# What Makes a Minibinder Fit the Ascorbate PTS EIIA Component?

The target is the ascorbate-specific PTS system EIIA component, a bacterial protein; the chain shown may be one domain of it.

Target sequence: MKENRLNIKELLPIERIALNVQANDWEDAVRSVGRLMVDTGVVEEEYIEGMIATTKELGPYIVIAPGVAIPHSRPEDGVITTCLAFARLNPPINFGNEANDPVRVLFALGAMDHSEHVEALKEIAEILTDQDQFDKLLKAETVREITEILYRD

Starting binder, the first baseline: RRRRRRRRRRRRRRWRRRRFRLLRLLRQLRIIERILERRIERREEHHHHHHHHSSSSNSPTLKALKRMLGIIRELMAAVAELFREQMSD

Co-folded model of the target and the binder:
């Protein structure tokens, strides 16, 4: 059953897209993207601490591809509704994955169940495997340019 | 005449680069999947030893590992689908 599968446009509104995020380290980076989620009412404050704890547990494996990490935690750590947030880090930040560091892009995930975010994850994978689109994502100067890449209609 | 050949060469080069990135990402995800599976397996074995017949097998750390394994597998499925679509074009 695939009802309630939400795409990037539905899960990642412009208010949760940040460019030129300056962070001191990976923890600061995760807090920055998590703030976007808290400020838009889709997660509780404690979800940020949940993502920090989960990132500490996973170590390098929160980084899924060159330059890309998916901070997340359990729904019981404070997910109100399934959501994404996007942060582009400038400068890039090491998360401890020698093969894929430094991280340039965070896709933070708050998921209520196993299925709502699957379509959005597929769309992320499409971008990550399209060099021209990924390069555009790294070079975009406005949130509108980011949405032109991420919102695939 | 020469323009059409150049366009075909550029398209084939772009297609090969996309294919390479798909395979590279899939390999990366498989490495992560294997590592997570081993860490989960280890914790489930250690949990049973430490707790003697305990049914409490879902510590917060174990839950975090299992959740990430799910995300990795969803990404792997998506990449595999993209690969099949690439082959169809």
């Amino acid at each position: 059953m695939k009802e309630n599968r939400l795409n990037i446009k539905e899960l990642l509104p412009i208010e949760r897209i940040a460019l030129n995020v300056q962070a001191n380290d990976w923890e600061d980076a995760v807090r920055s993207v998590g703030r976007l989620m808290v400020d838009t009412g889709v997660v509780e404050e404690e979800y940020i601490e949940g993502m920090i704890a989960t990132t500490k547990e996973l170590g390098p494996y929160i980084v899924i591809a060159p330059g890309v990490a998916i901070p997340h935690s359990r729904p019981e750590d404070g997910v109100i509704t399934t959501c994404l947030a996007f942060a582009r880090l400038n400068p890039p930040i090491n998360f401890g994955n020698e093969a894929n560091d430094p991280v340039r892009v965070l896709f933070a995930l708050g998921a209520m169940d196993h299925s709502e975010h699957v379509e959005a994850l597929k769309e992320i994978a499409e971008i990550l495997t399209d060099q021209d689109q990924f390069d555009k994502l790294l070079k975009a100067e406005t949130v509108r340019e980011i949405t032109e890449i991420l919102y695939r209609d | 005449r020469r323009r059409r050949r150049r366009r075909r060469r550029r398209r084939r080069r772009r297609w090969r680069r996309r294919r390479f990135r798909l395979l590279r990402l899939l390999r990366q995800l498989r490495i992560i999947e294997r590592i997570l599976e081993r860490r989960i397996e280890r914790r489930e074995e250690h949990h049973h030893h430490h707790h003697h017949h305990s049914s409490s097998s879902n510590s917060p750390t174990l839950k975090a590992l299992k959740r990430m394994l799910g995300i990795i597998r969803e990404l792997m499925a998506a990449v595999a689908e993209l690969f099949r679509e690439q082959m169809s074009d």

Everything below, structures and outcomes alike, is computed: the complexes are predicted, then judged at the binding interface, and nothing has been measured.

## 1. L65K

Suppose L65K, in the binder's helix 2, were present. Would this binder become a poorer binder of the target?

Yes, a poorer one is predicted, so the baseline stays as it is. L65 only grazes the target's L58. With K65, the model no longer settles on a trustworthy placement for the binder, so no new contacts can be read. A likely reason is that lysine brings a charge to a spot beside a greasy target leucine.

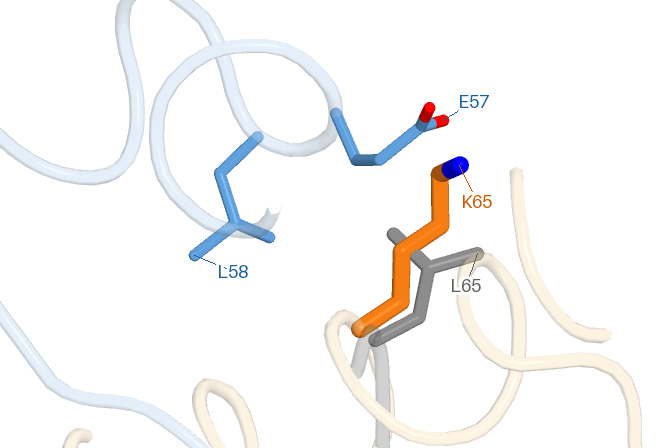
Close-up of L65K, with the old side chain in gray, the new one in orange, and the target's E57 and L58 in blue. Each close-up shows one of several predicted models, with close polar atoms joined by dashes; the text counts only contacts that most of the models share.

## 2. L25A + L82I

Relative to the baseline, would L25A (helix 1) plus L82I (helix 2) be expected to raise or lower binding to the target?

Lower it, most likely; neither mutation is kept. In the baseline, L25 sits against the target's T129, while L82 covers A125 and E126. The mutant gives no dependable pose, so its contacts are unknown. Alanine is much smaller than leucine, and lost contact area may be part of the problem, but the pair cannot be separated.

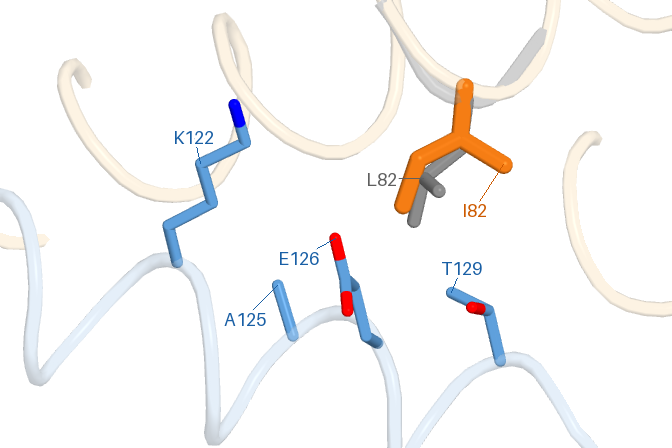
Close-up of L82I, with the target's K122, A125, E126 and T129.

## 3. M68I + E85L

Is the interaction with the target likely to be reinforced by M68I plus E85L, both in helix 2?

No, it is likely undermined, and the baseline is unchanged. M68 touches the target's L58, I62 and H72. E85 forms a salt bridge with K122, although it also lies near E126, a like charge. The mutant's predicted placement is too uncertain to show what replaces these contacts. Leucine cannot form a salt bridge, which may contribute, but the share of each mutation stays unknown.

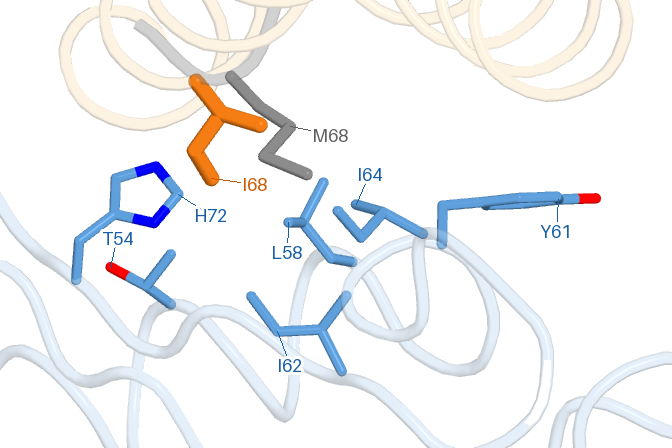
Close-up of M68I, with the target's T54, L58, Y61, I62, I64 and H72.

## 4. L22Y

We would like to know, if possible, whether the L22Y mutant, changed in helix 1, should be considered a downgrade from the baseline.

No, it is essentially a lateral move by prediction, and L22 stays in the baseline. Both side chains rest on the target's T129. Elsewhere, R21 loses its H-bond to the backbone of L128 and R67 leaves H72, while E85 is no longer close to the like-charged E126. Tyrosine is large and partly nonpolar, so it can probably cover the threonine about as well as leucine does.

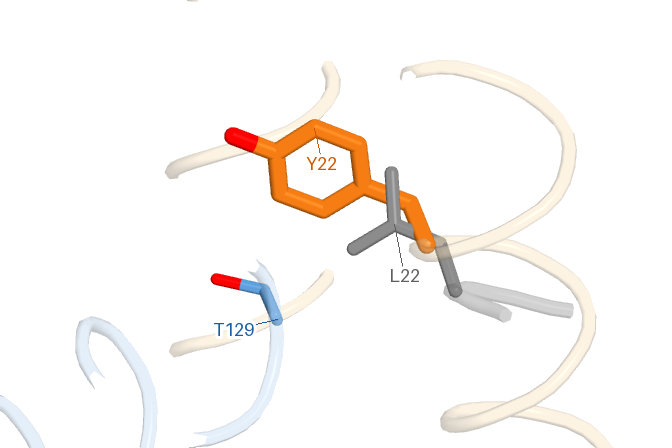
Close-up of L22Y, with the target's T129.

## 5. R18T

Assess whether the R18T mutant, also changed in helix 1, is likely to gain or lose affinity for the target.

Likely neither; predicted affinity about holds, and R18 remains in the baseline. R18 makes an H-bond to the backbone of the target's T129 and lies against D130. The shorter T18 has little more than a passing touch with T129. Since losing those contacts costs almost nothing in the prediction, arginine's role here is probably minor.

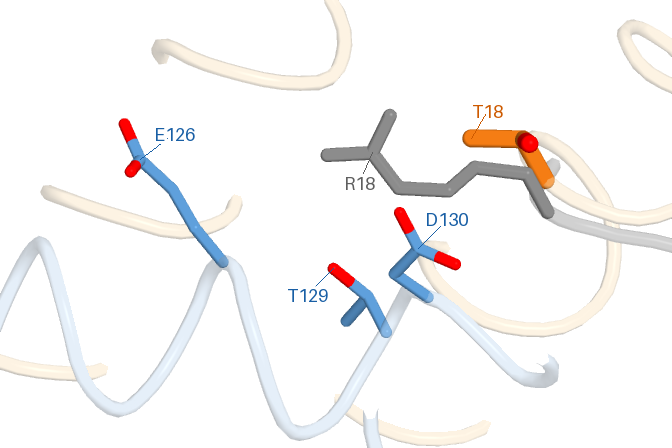
Close-up of R18T, with the target's E126, T129 and D130.

## 6. R18N + L22P

Is it correct to say that the R18N plus L22P mutant outperforms the baseline in binding the target?

Correct; it is predicted to outperform it, and both mutations carry forward. N18 makes an H-bond to the backbone of the target's Q131, while P22 keeps only a faint touch on T129. Around them, L25 reaches L128, I71 reaches L121 and V79 reaches T129. In exchange, M68 loses I62, E74 loses its H-bond to H117, and L75 loses I64. This mixed tally does not explain the gain, nor does it show which mutation matters.

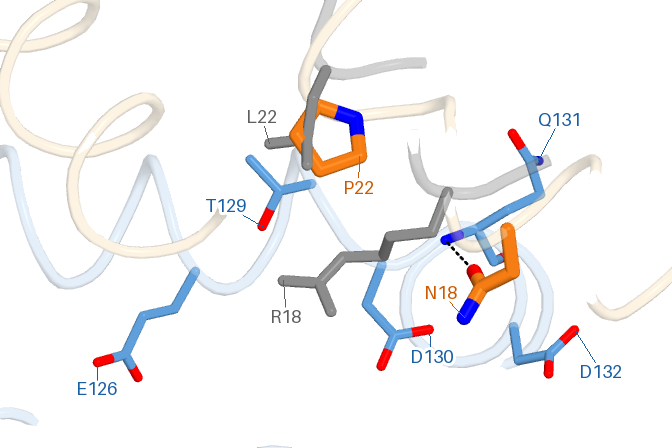
Close-up of R18N and L22P, with the target's E126, T129, D130, Q131 and D132.

## 7. E81K

Suppose E81K, in helix 2, were present. Would this binder become a poorer binder of the target?

Yes, a poorer one is expected, and E81 is retained. Neither E81 in the current baseline nor K81 in the mutant holds a steady contact with the target, and P22 even gains contact with T129. The contacts alone therefore do not account for the loss. Charge offers a tentative reason: the target's K122 is nearby, and a second lysine would tend to repel it.

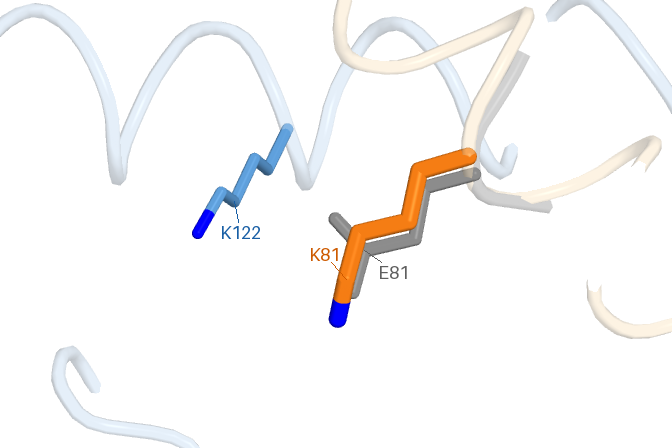
Close-up of E81K, with the target's K122.

## 8. V79N

Relative to the baseline, would V79N, in helix 2, be expected to raise or lower binding to the target?

Lower it, most likely, and by a large margin; V79 stays. V79 rests on the target's T129, a contact that appeared with the N18 and P22 baseline. With N79, the model finds no placement it can stand behind. Asparagine is polar where valine is greasy, so the swap probably costs nonpolar contact at this point.

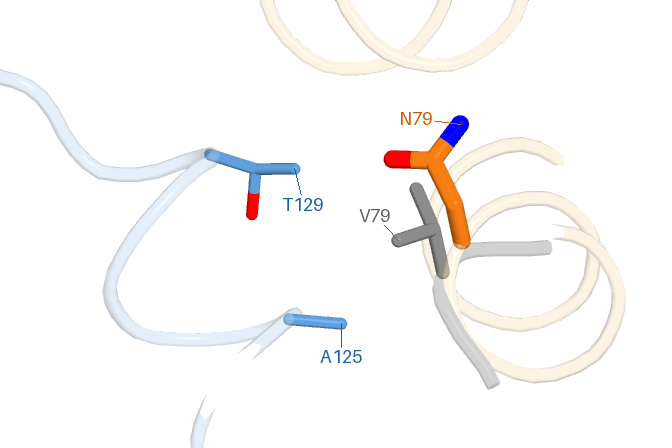
Close-up of V79N, with the target's A125 and T129.

## 9. R21K + L82H

Is the interaction with the target likely to be reinforced by R21K (helix 1) plus L82H (helix 2)?

No, it is likely undermined, and neither mutation is kept. R21 has H-bonds to the backbone of the target's L128 and to Q131, and also touches T129 and Q131. K21 keeps only contact with Q131. L82 covers A125, E126 and T129, whereas H82 keeps T129 alone. N18 also loses its H-bond to the backbone of Q131, though I71 gains H117. The lost H-bonds and nonpolar cover may both matter, but their effects cannot be told apart.

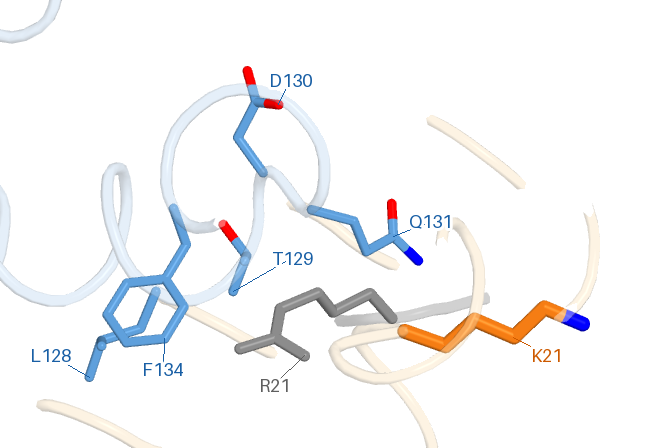
Close-up of R21K, with the target's L128, T129, D130, Q131 and F134.

## 10. I71F + R84A

We would like to know, if possible, whether the I71F plus R84A mutant, changed twice in helix 2, should be considered a downgrade from the baseline.

No, an upgrade is predicted, and both mutations join the baseline. I71 touches the target's H72 and L121; F71 keeps both and adds I70. Position 84 has no steady target contact before or after. Elsewhere, P22 reaches T129, L29 reaches I64 and L65 reaches L58, while N18 loses its H-bond to Q131, A64 loses E57 and R67 loses H72. The larger, aromatic F71 plausibly helps by covering more nonpolar surface, though R84A was not tested alone.

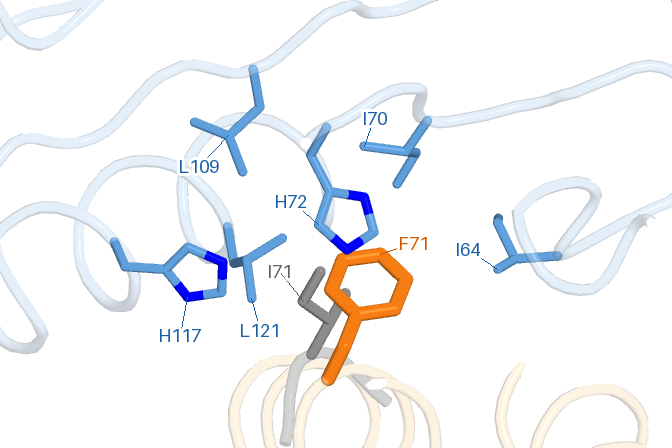
Close-up of I71F, with the target's I64, I70, H72, L109, H117 and L121.

## 11. Q28S

Assess whether the Q28S mutant, changed in helix 1, is likely to gain or lose affinity for the target.

Likely to gain affinity, according to the prediction, so S28 enters the baseline. Q28 lies against the target's P66. S28 gives that up and instead makes an H-bond to the backbone of I64. Trading contact with a proline for a polar bond seems to suit this small hydroxyl side chain.

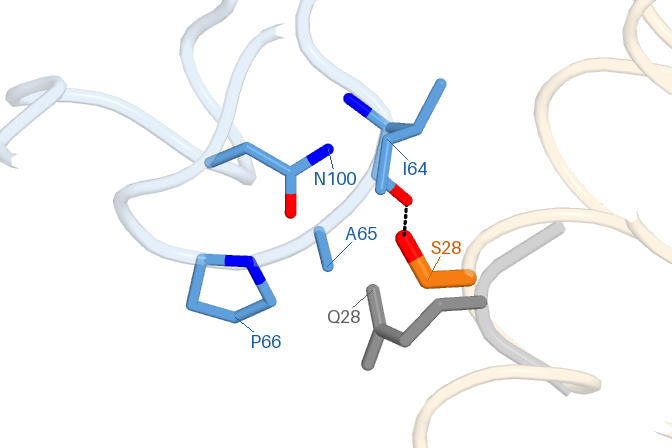
Close-up of Q28S, with the target's I64, A65, P66 and N100.

## 12. I35L + I72L

Is it correct to say that the I35L (helix 1) plus I72L (helix 2) mutant outperforms the baseline in binding the target?

Incorrect; it is predicted to underperform badly, and both isoleucines stay. I35 rests on the target's Y61, but L35 scarcely meets it. I72 has only slight contact with Y61 and I64, and L72 keeps just a trace of I64. Nearby, R39 loses its H-bonds to Y61 and to the backbone of L58, and F71 leaves I64, while M68 gains I62. The lost H-bonds probably weigh heavily, but which mutation disturbs them is unclear.

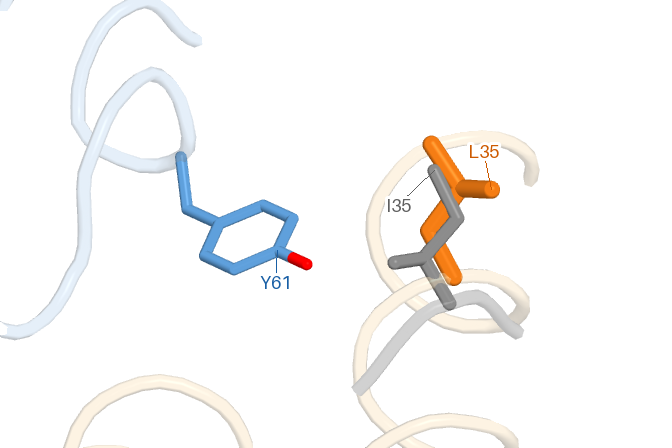
Close-up of I35L, with the target's Y61.

## 13. R39I

Suppose R39I, in helix 1, were present. Would this binder become a poorer binder of the target?

Yes, a much poorer one by prediction, and R39 is kept. R39 makes H-bonds to Y61 and to the backbone of L58, both on the target. I39 merely rests on Y61. F71 also swaps I64 for H117, and M68 gains I62. Isoleucine's side chain cannot form H-bonds, which is the likeliest reason for the drop.

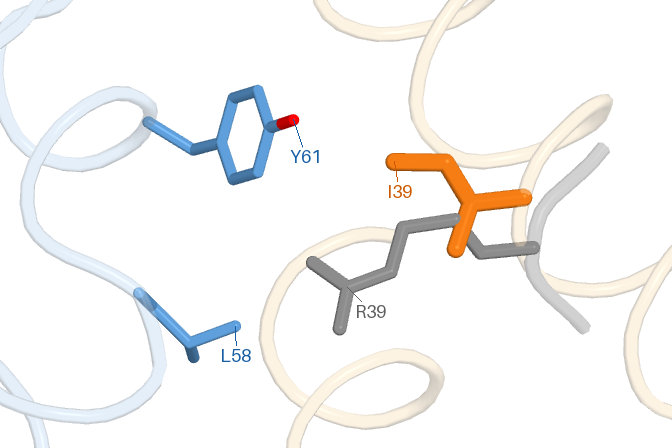
Close-up of R39I, with the target's L58 and Y61.

## 14. R17S + I35Y

Relative to the baseline, would R17S plus I35Y, both in helix 1, be expected to raise or lower binding to the target?

Lower it, most likely; the baseline does not move. R17 forms a salt bridge with the target's D132, and S17 has no steady contact. At position 35, isoleucine and tyrosine both rest on Y61. The visible loss is thus the salt bridge, which uncharged serine cannot replace, though I35Y may also contribute.

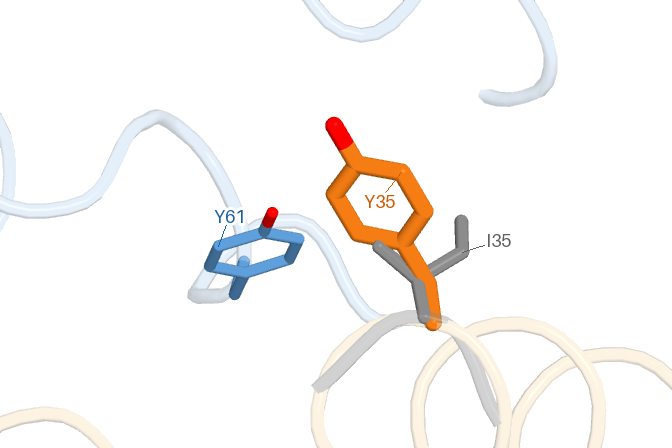
Close-up of I35Y, with the target's Y61.

## 15. S28Y + L65I

Is the interaction with the target likely to be reinforced by S28Y (helix 1) plus L65I (helix 2)?

No, it is likely undermined, and severely; S28 and L65 stay. Y28 gives up the H-bond to the backbone of the target's I64 and lies against A65 and P66 instead. I65 still touches L58, as L65 does, while F71 loses I64. The missing H-bond may explain part of the drop, but the two mutations were not separated.

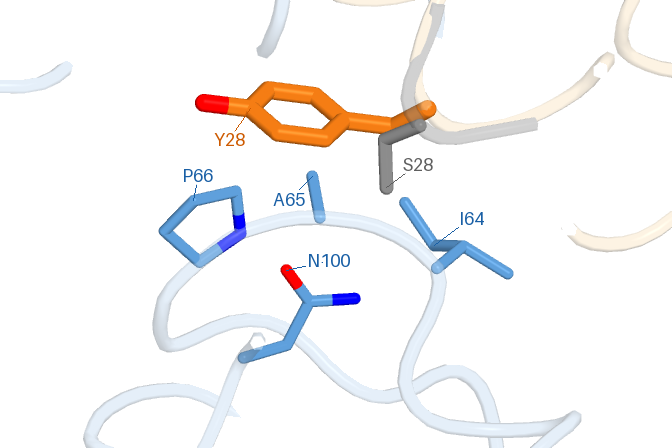
Close-up of S28Y, with the target's I64, A65, P66 and N100.

## 16. R39H + R67E

We would like to know, if possible, whether the R39H (helix 1) plus R67E (helix 2) mutant should be considered a downgrade from the baseline.

Yes, a large downgrade is predicted, and neither mutation is adopted. H39 loses both of R39's H-bonds and only brushes the target's Y61. R67 lies against R74 despite the like charge; E67 keeps that contact, with no salt bridge seen. T61 loses its H-bond to E57, A64 loses L58 and M68 loses Y61, while F71 gains L109. Losing R39's H-bonds is a plausible cause, but the effect of R67E remains open.

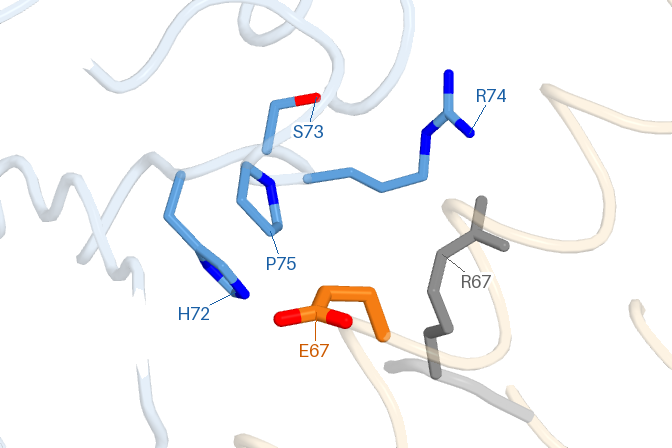
Close-up of R67E, with the target's H72, S73, R74 and P75.

The overall best is therefore the Q28S mutant, which carries R18N, L22P, Q28S, I71F and R84A together. It is predicted to be far better than the starting binder.

Final binder: RRRRRRRRRRRRRRWRRNRFRPLRLLRSLRIIERILERRIERREEHHHHHHHHSSSSNSPTLKALKRMLGFIRELMAAVAELFAEQMSD

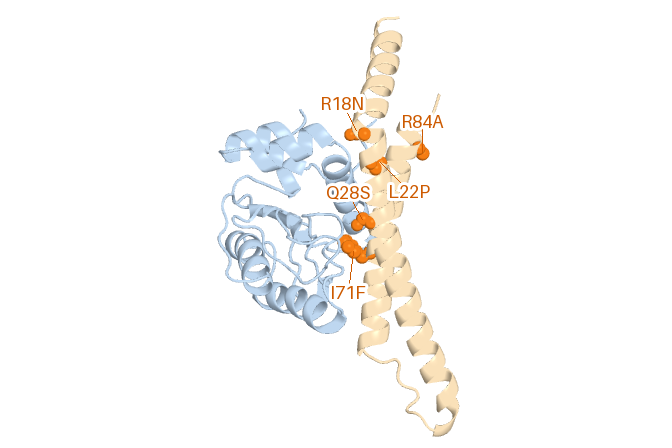
The whole final complex, with the target in pale blue, the binder in pale orange, and the side chains that differ from the start as orange spheres.

## What this target wants from a binder

The predictions most clearly favor arginine at position 39, where it makes H-bonds to the target's Y61 and to the backbone of L58. Isoleucine alone there is far worse, and histidine fares no better in a paired mutant. Position 28 favors a small serine bonded to the backbone of I64 over glutamine; tyrosine also does badly, though in company.

Greasy side chains suit helix 2 where it meets the target's nonpolar patches: leucine at 65 by L58, valine at 79 by T129 and, probably, phenylalanine at 71 among I64, I70, H72 and L121. Lysine at 65 and asparagine at 79 are best avoided. Keeping I35, M68 and L82 also looks prudent, but their replacements were only tried in pairs.

Charge should complement the target. Glutamate at 81 suits K122, and lysine there is disfavored. R17 opposite D132 and R21 near L128 and Q131 look useful, with the same caution about paired mutations. Position 18 seems forgiving, since threonine does about as well as arginine, and position 22 accepts tyrosine in place of leucine. The gain from N18 and P22 belongs to the pair until each is tested alone.